Design review of a nanobody against Profilin-A

The target was Profilin-A, a small actin-binding protein from Physarum polycephalum.

Target sequence: SWQAYVDDQLVGTGHVIGAAIIGHDGNVWASKNLSLKAGEGAKIVNGFKDSASVLSGGIFVDGQKYLTIKADDKSIYGKKGAGGVVLVKTGQSVLIGHYNETIQPGQATTVVEKLADYLRENGY

Starting nanobody (VHH): QLQLVESGGGLVQAGGSMRLSCAASRNVRSLEMGWHRQAPGKQRELVAKILDDPSKYADSVKGRFTISRDNTKNTVYLQMNSLKVEDTAVYYCAAYNILTKTRYWGQGTQVTVSS

Computed backbone of the complex, before any changes:
């Protein structure tokens, strides 16, 4: 199940404190310690189609605005203080990881990107 | 050490229906579960697989077969409707860990479709 990946392969690693998996329609398939506000899912999905807008305007996750430090068609990274978000698009989904000051950003990006790679390799 | 045990196979007339079950010896909620089949003299082929919704199917069975899973029972099902003689095969339950690339197989159950 998608919830198993959020629980075990994202939050359970200790390298993100909150996570979600959403569909390309913006609907949340699974989440833990992260609650997207109305409209955020759709804007996240659209951000992968318009990197320039997200780079200039930031990205909103769980009601918080993050400064976009990387954006392309597959990955969007946002920073807010010592914490941040990692957003990675797969064939069917977008993976979202949230980290705080207790987690190195590289640990968070690695765990989210690696799961995304596995999903893409298997048609997800 | 994951064991998969298939059941529900047997003889059925063309046009009929049959449901296969696969019991897993431990929690499989994070595994991609599937059914493969092997007809005499042919290579084993994927029939259906499921991680979560939506499931994926071989073209030859789309619209006729449905894979489902009940993670509370560690069980995977294959509902087979509108069966054809060419569906005759040994059906194998499979589990695949996409993270470790490890695959597990059951011993198979025979399905025979007679005209």

The site lay across the target's two terminal helices. The N-terminal side included S1, W2, A4, Y5, D8 and Q9, and the C-terminal side included K114, L115, Y118 and N122, with Y124 ending the chain. All structures and binding changes described here were computational predictions, not experimental observations. Numbering is sequential along each chain and follows no antibody scheme.

In the starting binder, R29 of CDR1 formed salt bridges with target D7 and D8, L51 of CDR2 lay against target W2, Y5 and Y124, and I98 and L99 of CDR3 met target Y118. Each variant was made from the best binder so far, called the baseline, and compared with it.

The first variant, R29→D/K56→Y, was expected to enhance affinity slightly. In CDR1, D29 kept the backbone hydrogen bond to target S1 but gave up both salt bridges and the contact with A4. In CDR2, Y56 lost the lysine's hydrogen bond to the backbone of target G123 and found no steady partner. These losses did not explain the gain, but the variant became the baseline.

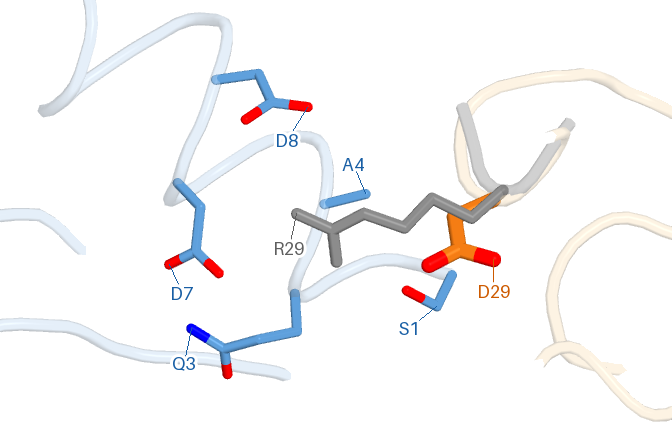
R29→D near target S1, A4, D7 and D8, with the old side chain in gray, the new one in orange and target residues in blue. Only one of the repeated predictions is pictured each time, with dashes for its possible hydrogen bonds; the text counts only contacts that most of the models share.

D52→I/N97→R was expected to enhance affinity greatly. In CDR2, D52 had touched target S1 and W2 and bonded to the W2 backbone. In a shifted pose, I52 also reached Y5 and Y124, suggesting that a nonpolar side chain suited this aromatic patch better than a charged one. Binder S30 gained a hydrogen bond to target D8, while binder E32 lost its bond to Y124. R97 in CDR3 only grazed target Q9, though its share of the gain could not be separated. Both changes were carried forward.

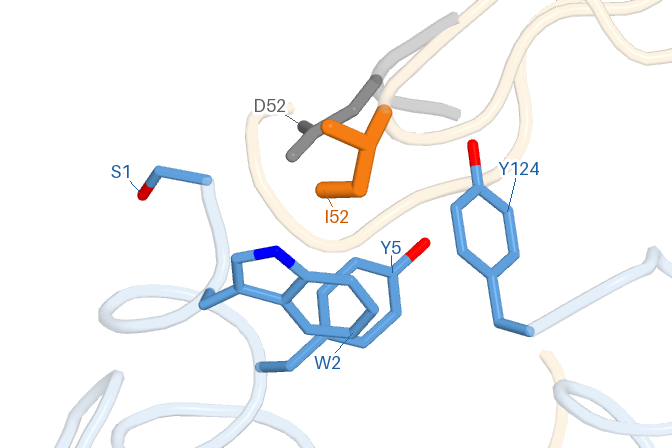
D52→I beside target S1, W2, Y5 and Y124, with the old binder laid onto the new pose.

With D29→V/L51→V, affinity was expected to fall. Binder V29 still touched target A4 but lost the backbone bond to S1. V51 kept the leucine's partners, target Y118, N122 and Y124, although the shorter side chain may have filled the space less well. The baseline stayed as it was.

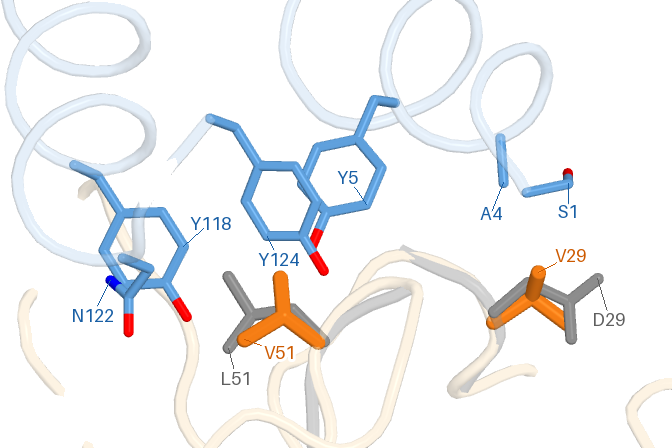
L51→V and D29→V with target S1, A4, Y118, N122 and Y124.

For D29→N/S30→Q, the expectation was a large reduction in affinity. Binder S30 had sat against target A4 and D8, hydrogen-bonding to D8. The longer Q30 instead met G12 and T13, and N29 traded target S1 for Q9. The pose shifted and binder L51 lost target N122 and Y124, so moving CDR1 along the helix may have disturbed CDR2 as well. Neither change was kept.

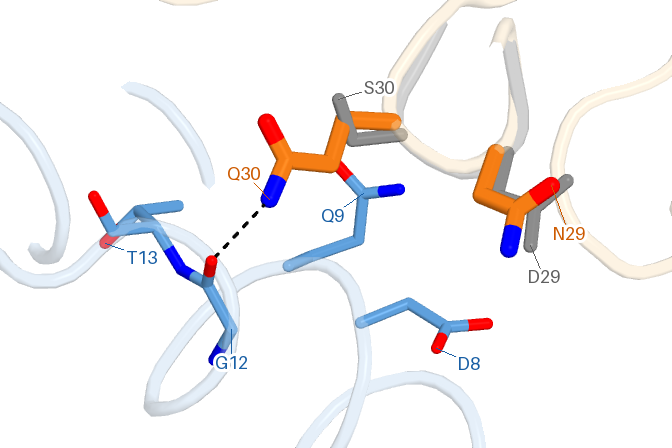
S30→Q and D29→N near target D8, Q9, G12 and T13, with the old binder laid onto the new pose.

E32→G/I98→V was expected to enhance affinity. In CDR1, the glutamate's packing and hydrogen bond with target Y118 gave way to a bond from the glycine backbone. In CDR3, I98 had touched only Y118, whereas V98 also reached target Q9 and L115. Smaller side chains plausibly let the loops settle closer to the helices. Binder S55 also gained a bond to target N122, and this variant became the baseline.

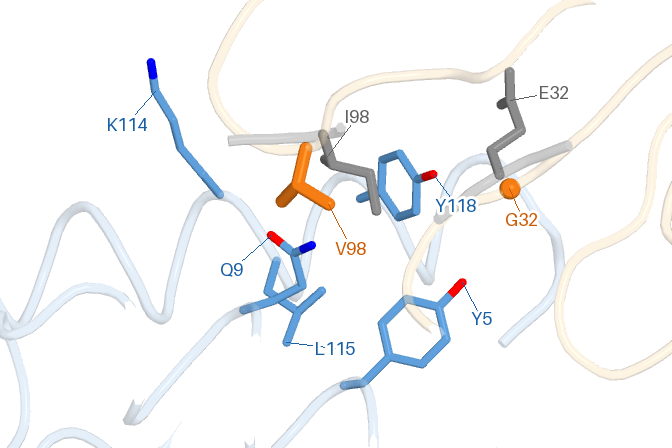
I98→V and E32→G with target Y5, Q9, K114, L115 and Y118.

L31→Y/P54→R was expected to reduce affinity sharply. In CDR2, where proline had made no steady contact, R54 formed hydrogen bonds with target Q92, G123 and Y124. In CDR1, Y31 hardly met the target, like the leucine before it, but neighboring S30 lost packing and a hydrogen bond with target Q9. The bulky ring may have distorted CDR1 enough to outweigh the new bonds. The pair was dropped.

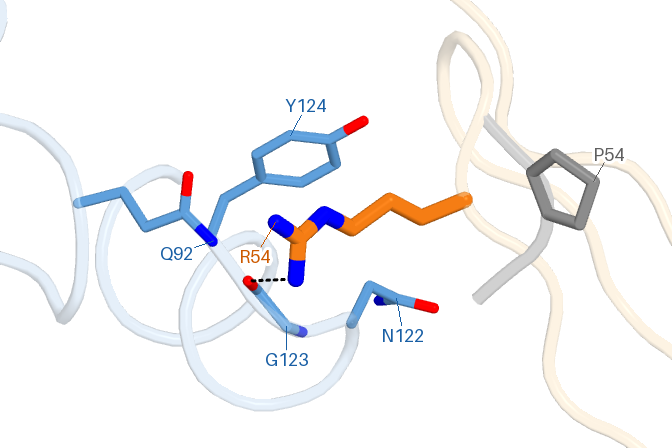
P54→R beside target Q92, N122, G123 and Y124.

Restoring two starting residues, D29→R/V98→I, was expected to reduce affinity. Binder R29 regained a salt bridge with target D8 but lost the aspartate's bonds to S1. I98 added a contact with target K114, while binder D53 and S55 lost bonds to target Y124 and N122, respectively. The new contacts apparently did not repay the lost hydrogen bonds, and the baseline stood.

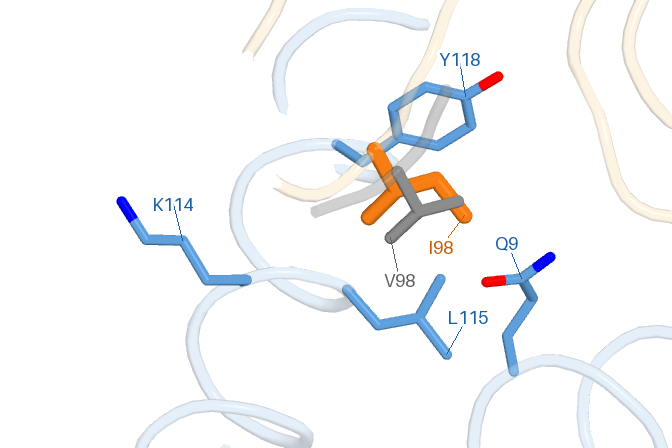
V98→I among target Q9, K114, L115 and Y118.

After D29→S/S30→N, affinity was expected to be much lower. Binder S29 held target S1 through the backbone alone. N30 kept target A4 and D8 but lost the serine's packing and side-chain bond with Q9, and binder G32 and Y96 lost backbone bonds to target Y118. Even modest polar substitutions seemed to fit poorly here, and neither was retained.

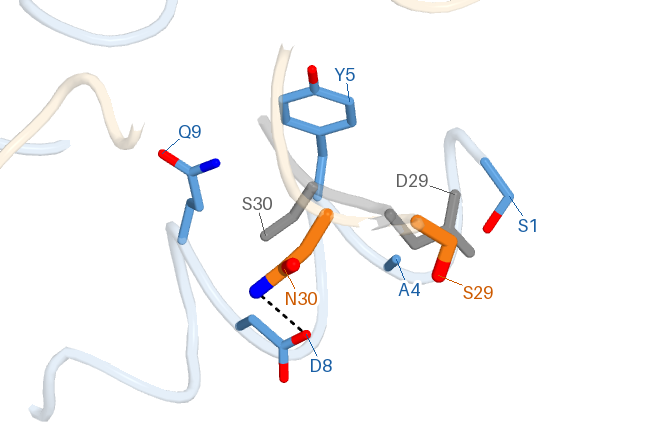
S30→N and D29→S with target S1, A4, Y5, D8 and Q9.

The CDR3 variant V98→P/L99→T was expected to reduce affinity. P98 kept the valine's partners. L99 had lain against target V111 and K114, with a backbone bond to K114, whereas T99 kept V111 and turned toward Q9 and T13. Binder Y96 lost its backbone bond to target Y118, perhaps because proline constrained the loop. The baseline was unchanged.

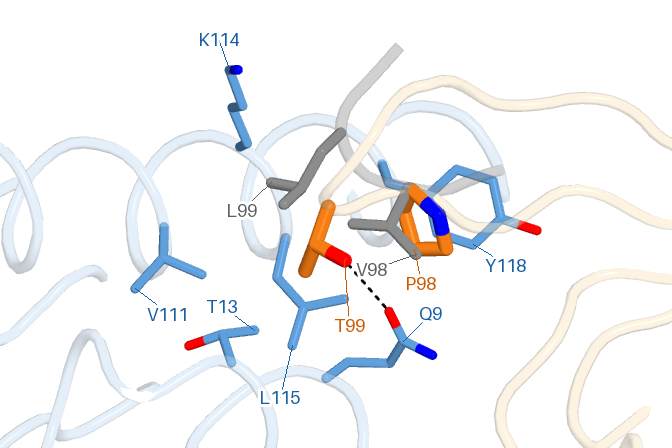
V98→P and L99→T with target Q9, T13, V111, K114, L115 and Y118.

I52→S/V98→I was expected to reduce affinity greatly and was set aside. The binder could not be placed reliably, so its new contacts were unknown. V98→I had appeared earlier with a milder penalty, which cast suspicion on removing the nonpolar bulk of I52 from target S1, W2 and Y5.

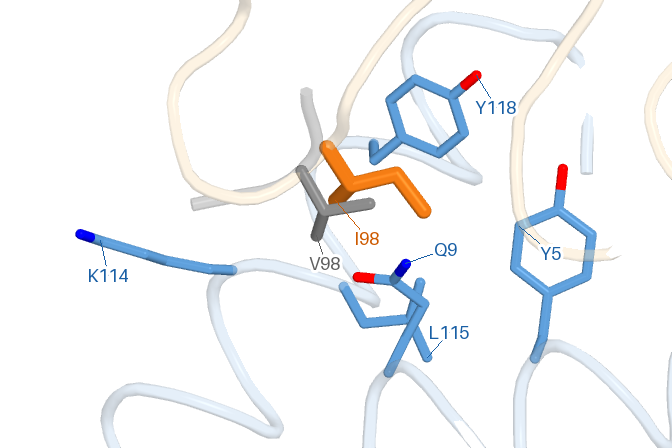
V98→I with target Y5, Q9, K114, L115 and Y118.

In CDR2, D53→W/S55→H brought a large expected reduction in affinity. D53 and S55 had hydrogen-bonded to target Y124 and N122. In a different pose, W53 lay against target Q9, T13, T110, V111 and K114, and H55 bonded to D8. The larger rings probably could not be accommodated beside the target's C-terminus. Both changes were discarded.

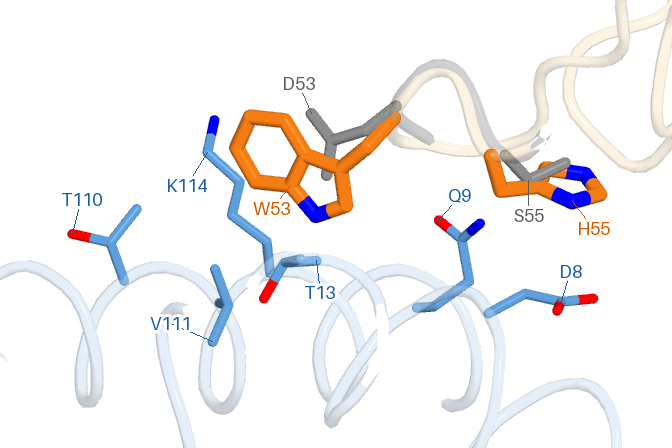
D53→W and S55→H near target D8, Q9, T13, T110, V111 and K114, with the old binder laid onto the new pose.

L31→F/G32→E was expected to reduce affinity substantially. Binder E32 bonded to target Y118 through its side chain, replacing the glycine's backbone bond, and F31 only brushed target Y5. As with tyrosine at position 31, binder S30 lost packing and a bond with target Q9. This suggested that a ring there unsettled CDR1, though the restored glutamate may also have contributed. The baseline remained.

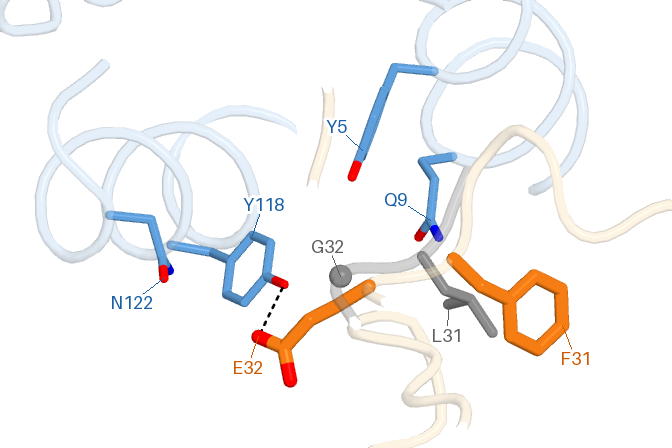
G32→E and L31→F with target Y5, Q9, Y118 and N122.

With I52→P/S55→A, a steep drop in affinity was expected. No dependable pose emerged, so contacts could not explain it. Proline may have reshaped CDR2 where I52 had met target W2 and Y5, and alanine lacked the hydroxyl that had bonded to target N122. Neither change went forward.

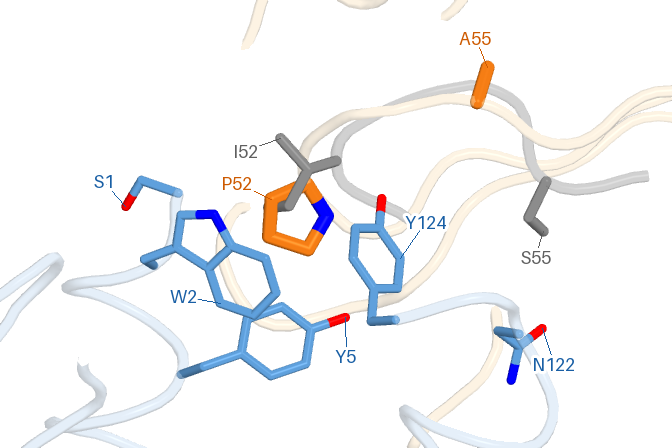
I52→P and S55→A with target S1, W2, Y5, N122 and Y124.

P54→R/L99→S was expected to enhance affinity. Binder R54 again bonded to target Q92, G123 and Y124, this time with L31 intact, which pointed to L31→Y as the likelier cause of the earlier loss. S99 gave up the leucine's packing against target V111 and K114, kept the backbone bond to K114 and added hydrogen bonds to Q9. The backbone bond of binder G32 moved from target Y118 to Y5, and binder S55 let go of target N122. The new polar contacts seemed to outweigh the losses, and the variant became the baseline.

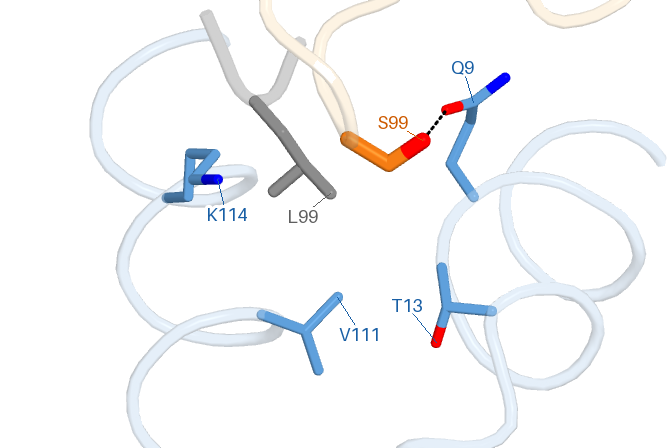
L99→S beside target Q9, T13, V111 and K114.

S30→W/K49→Q was expected to reduce affinity severely, and it gave no reliable pose. Binder S30 had nestled among target A4, Y5, D8 and Q9, where tryptophan was probably too large and could not reproduce the serine's bonds. Replacing K49 in CDR2 also put its hydrogen bond to target N122 at risk. The variant was rejected.

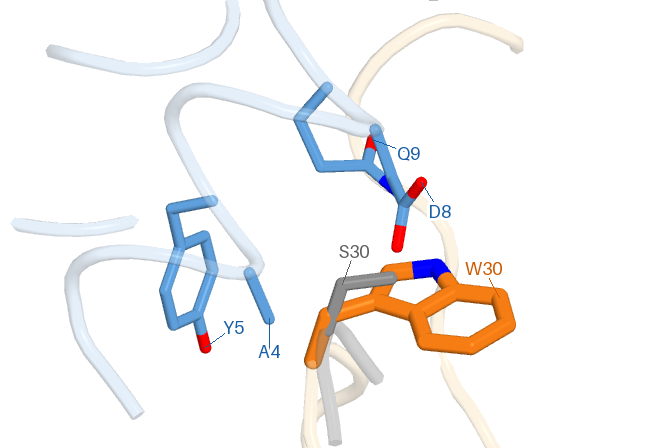
S30→W among target A4, Y5, D8 and Q9.

The best design overall carried R29→D/E32→G/D52→I/P54→R/K56→Y/N97→R/I98→V/L99→S. Together these changes were expected to enhance affinity greatly over the start, and the interface was predicted with confidence.

Final sequence: QLQLVESGGGLVQAGGSMRLSCAASRNVDSLGMGWHRQAPGKQRELVAKILIDRSYYADSVKGRFTISRDNTKNTVYLQMNSLKVEDTAVYYCAAYRVSTKTRYWGQGTQVTVSS

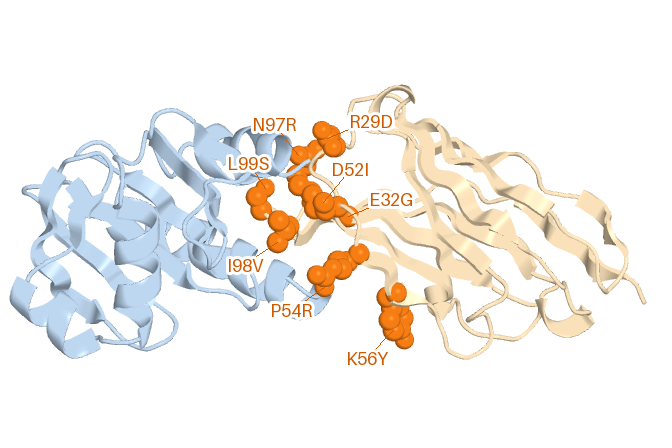
The final complex, with the target in pale blue, the binder in pale orange and side chains that differ from the start as orange spheres.

The predictions favored a binder that bridged both terminal helices with a nonpolar center and hydrogen bonds around it, although paired changes left each residue's role an inference. The center used aliphatic side chains: L51 against target Y118, L119 and Y124, I52 against target W2, Y5 and Y124, and a compact V98 against target L115 and Y118. Along the N-terminal helix, small binder residues were preferred, with D29 bonding to target S1, S30 to D8 and Q9, the G32 backbone to Y5, and S99 to Q9. At the target's C-terminal end, binder K49, D53 and R54 supplied hydrogen bonds. The predictions disfavored variants that enlarged binder S30, put rings at positions 31, 53 or 55, shortened L51, replaced I52, placed proline at position 98, or traded the bonds to target S1 for a salt bridge.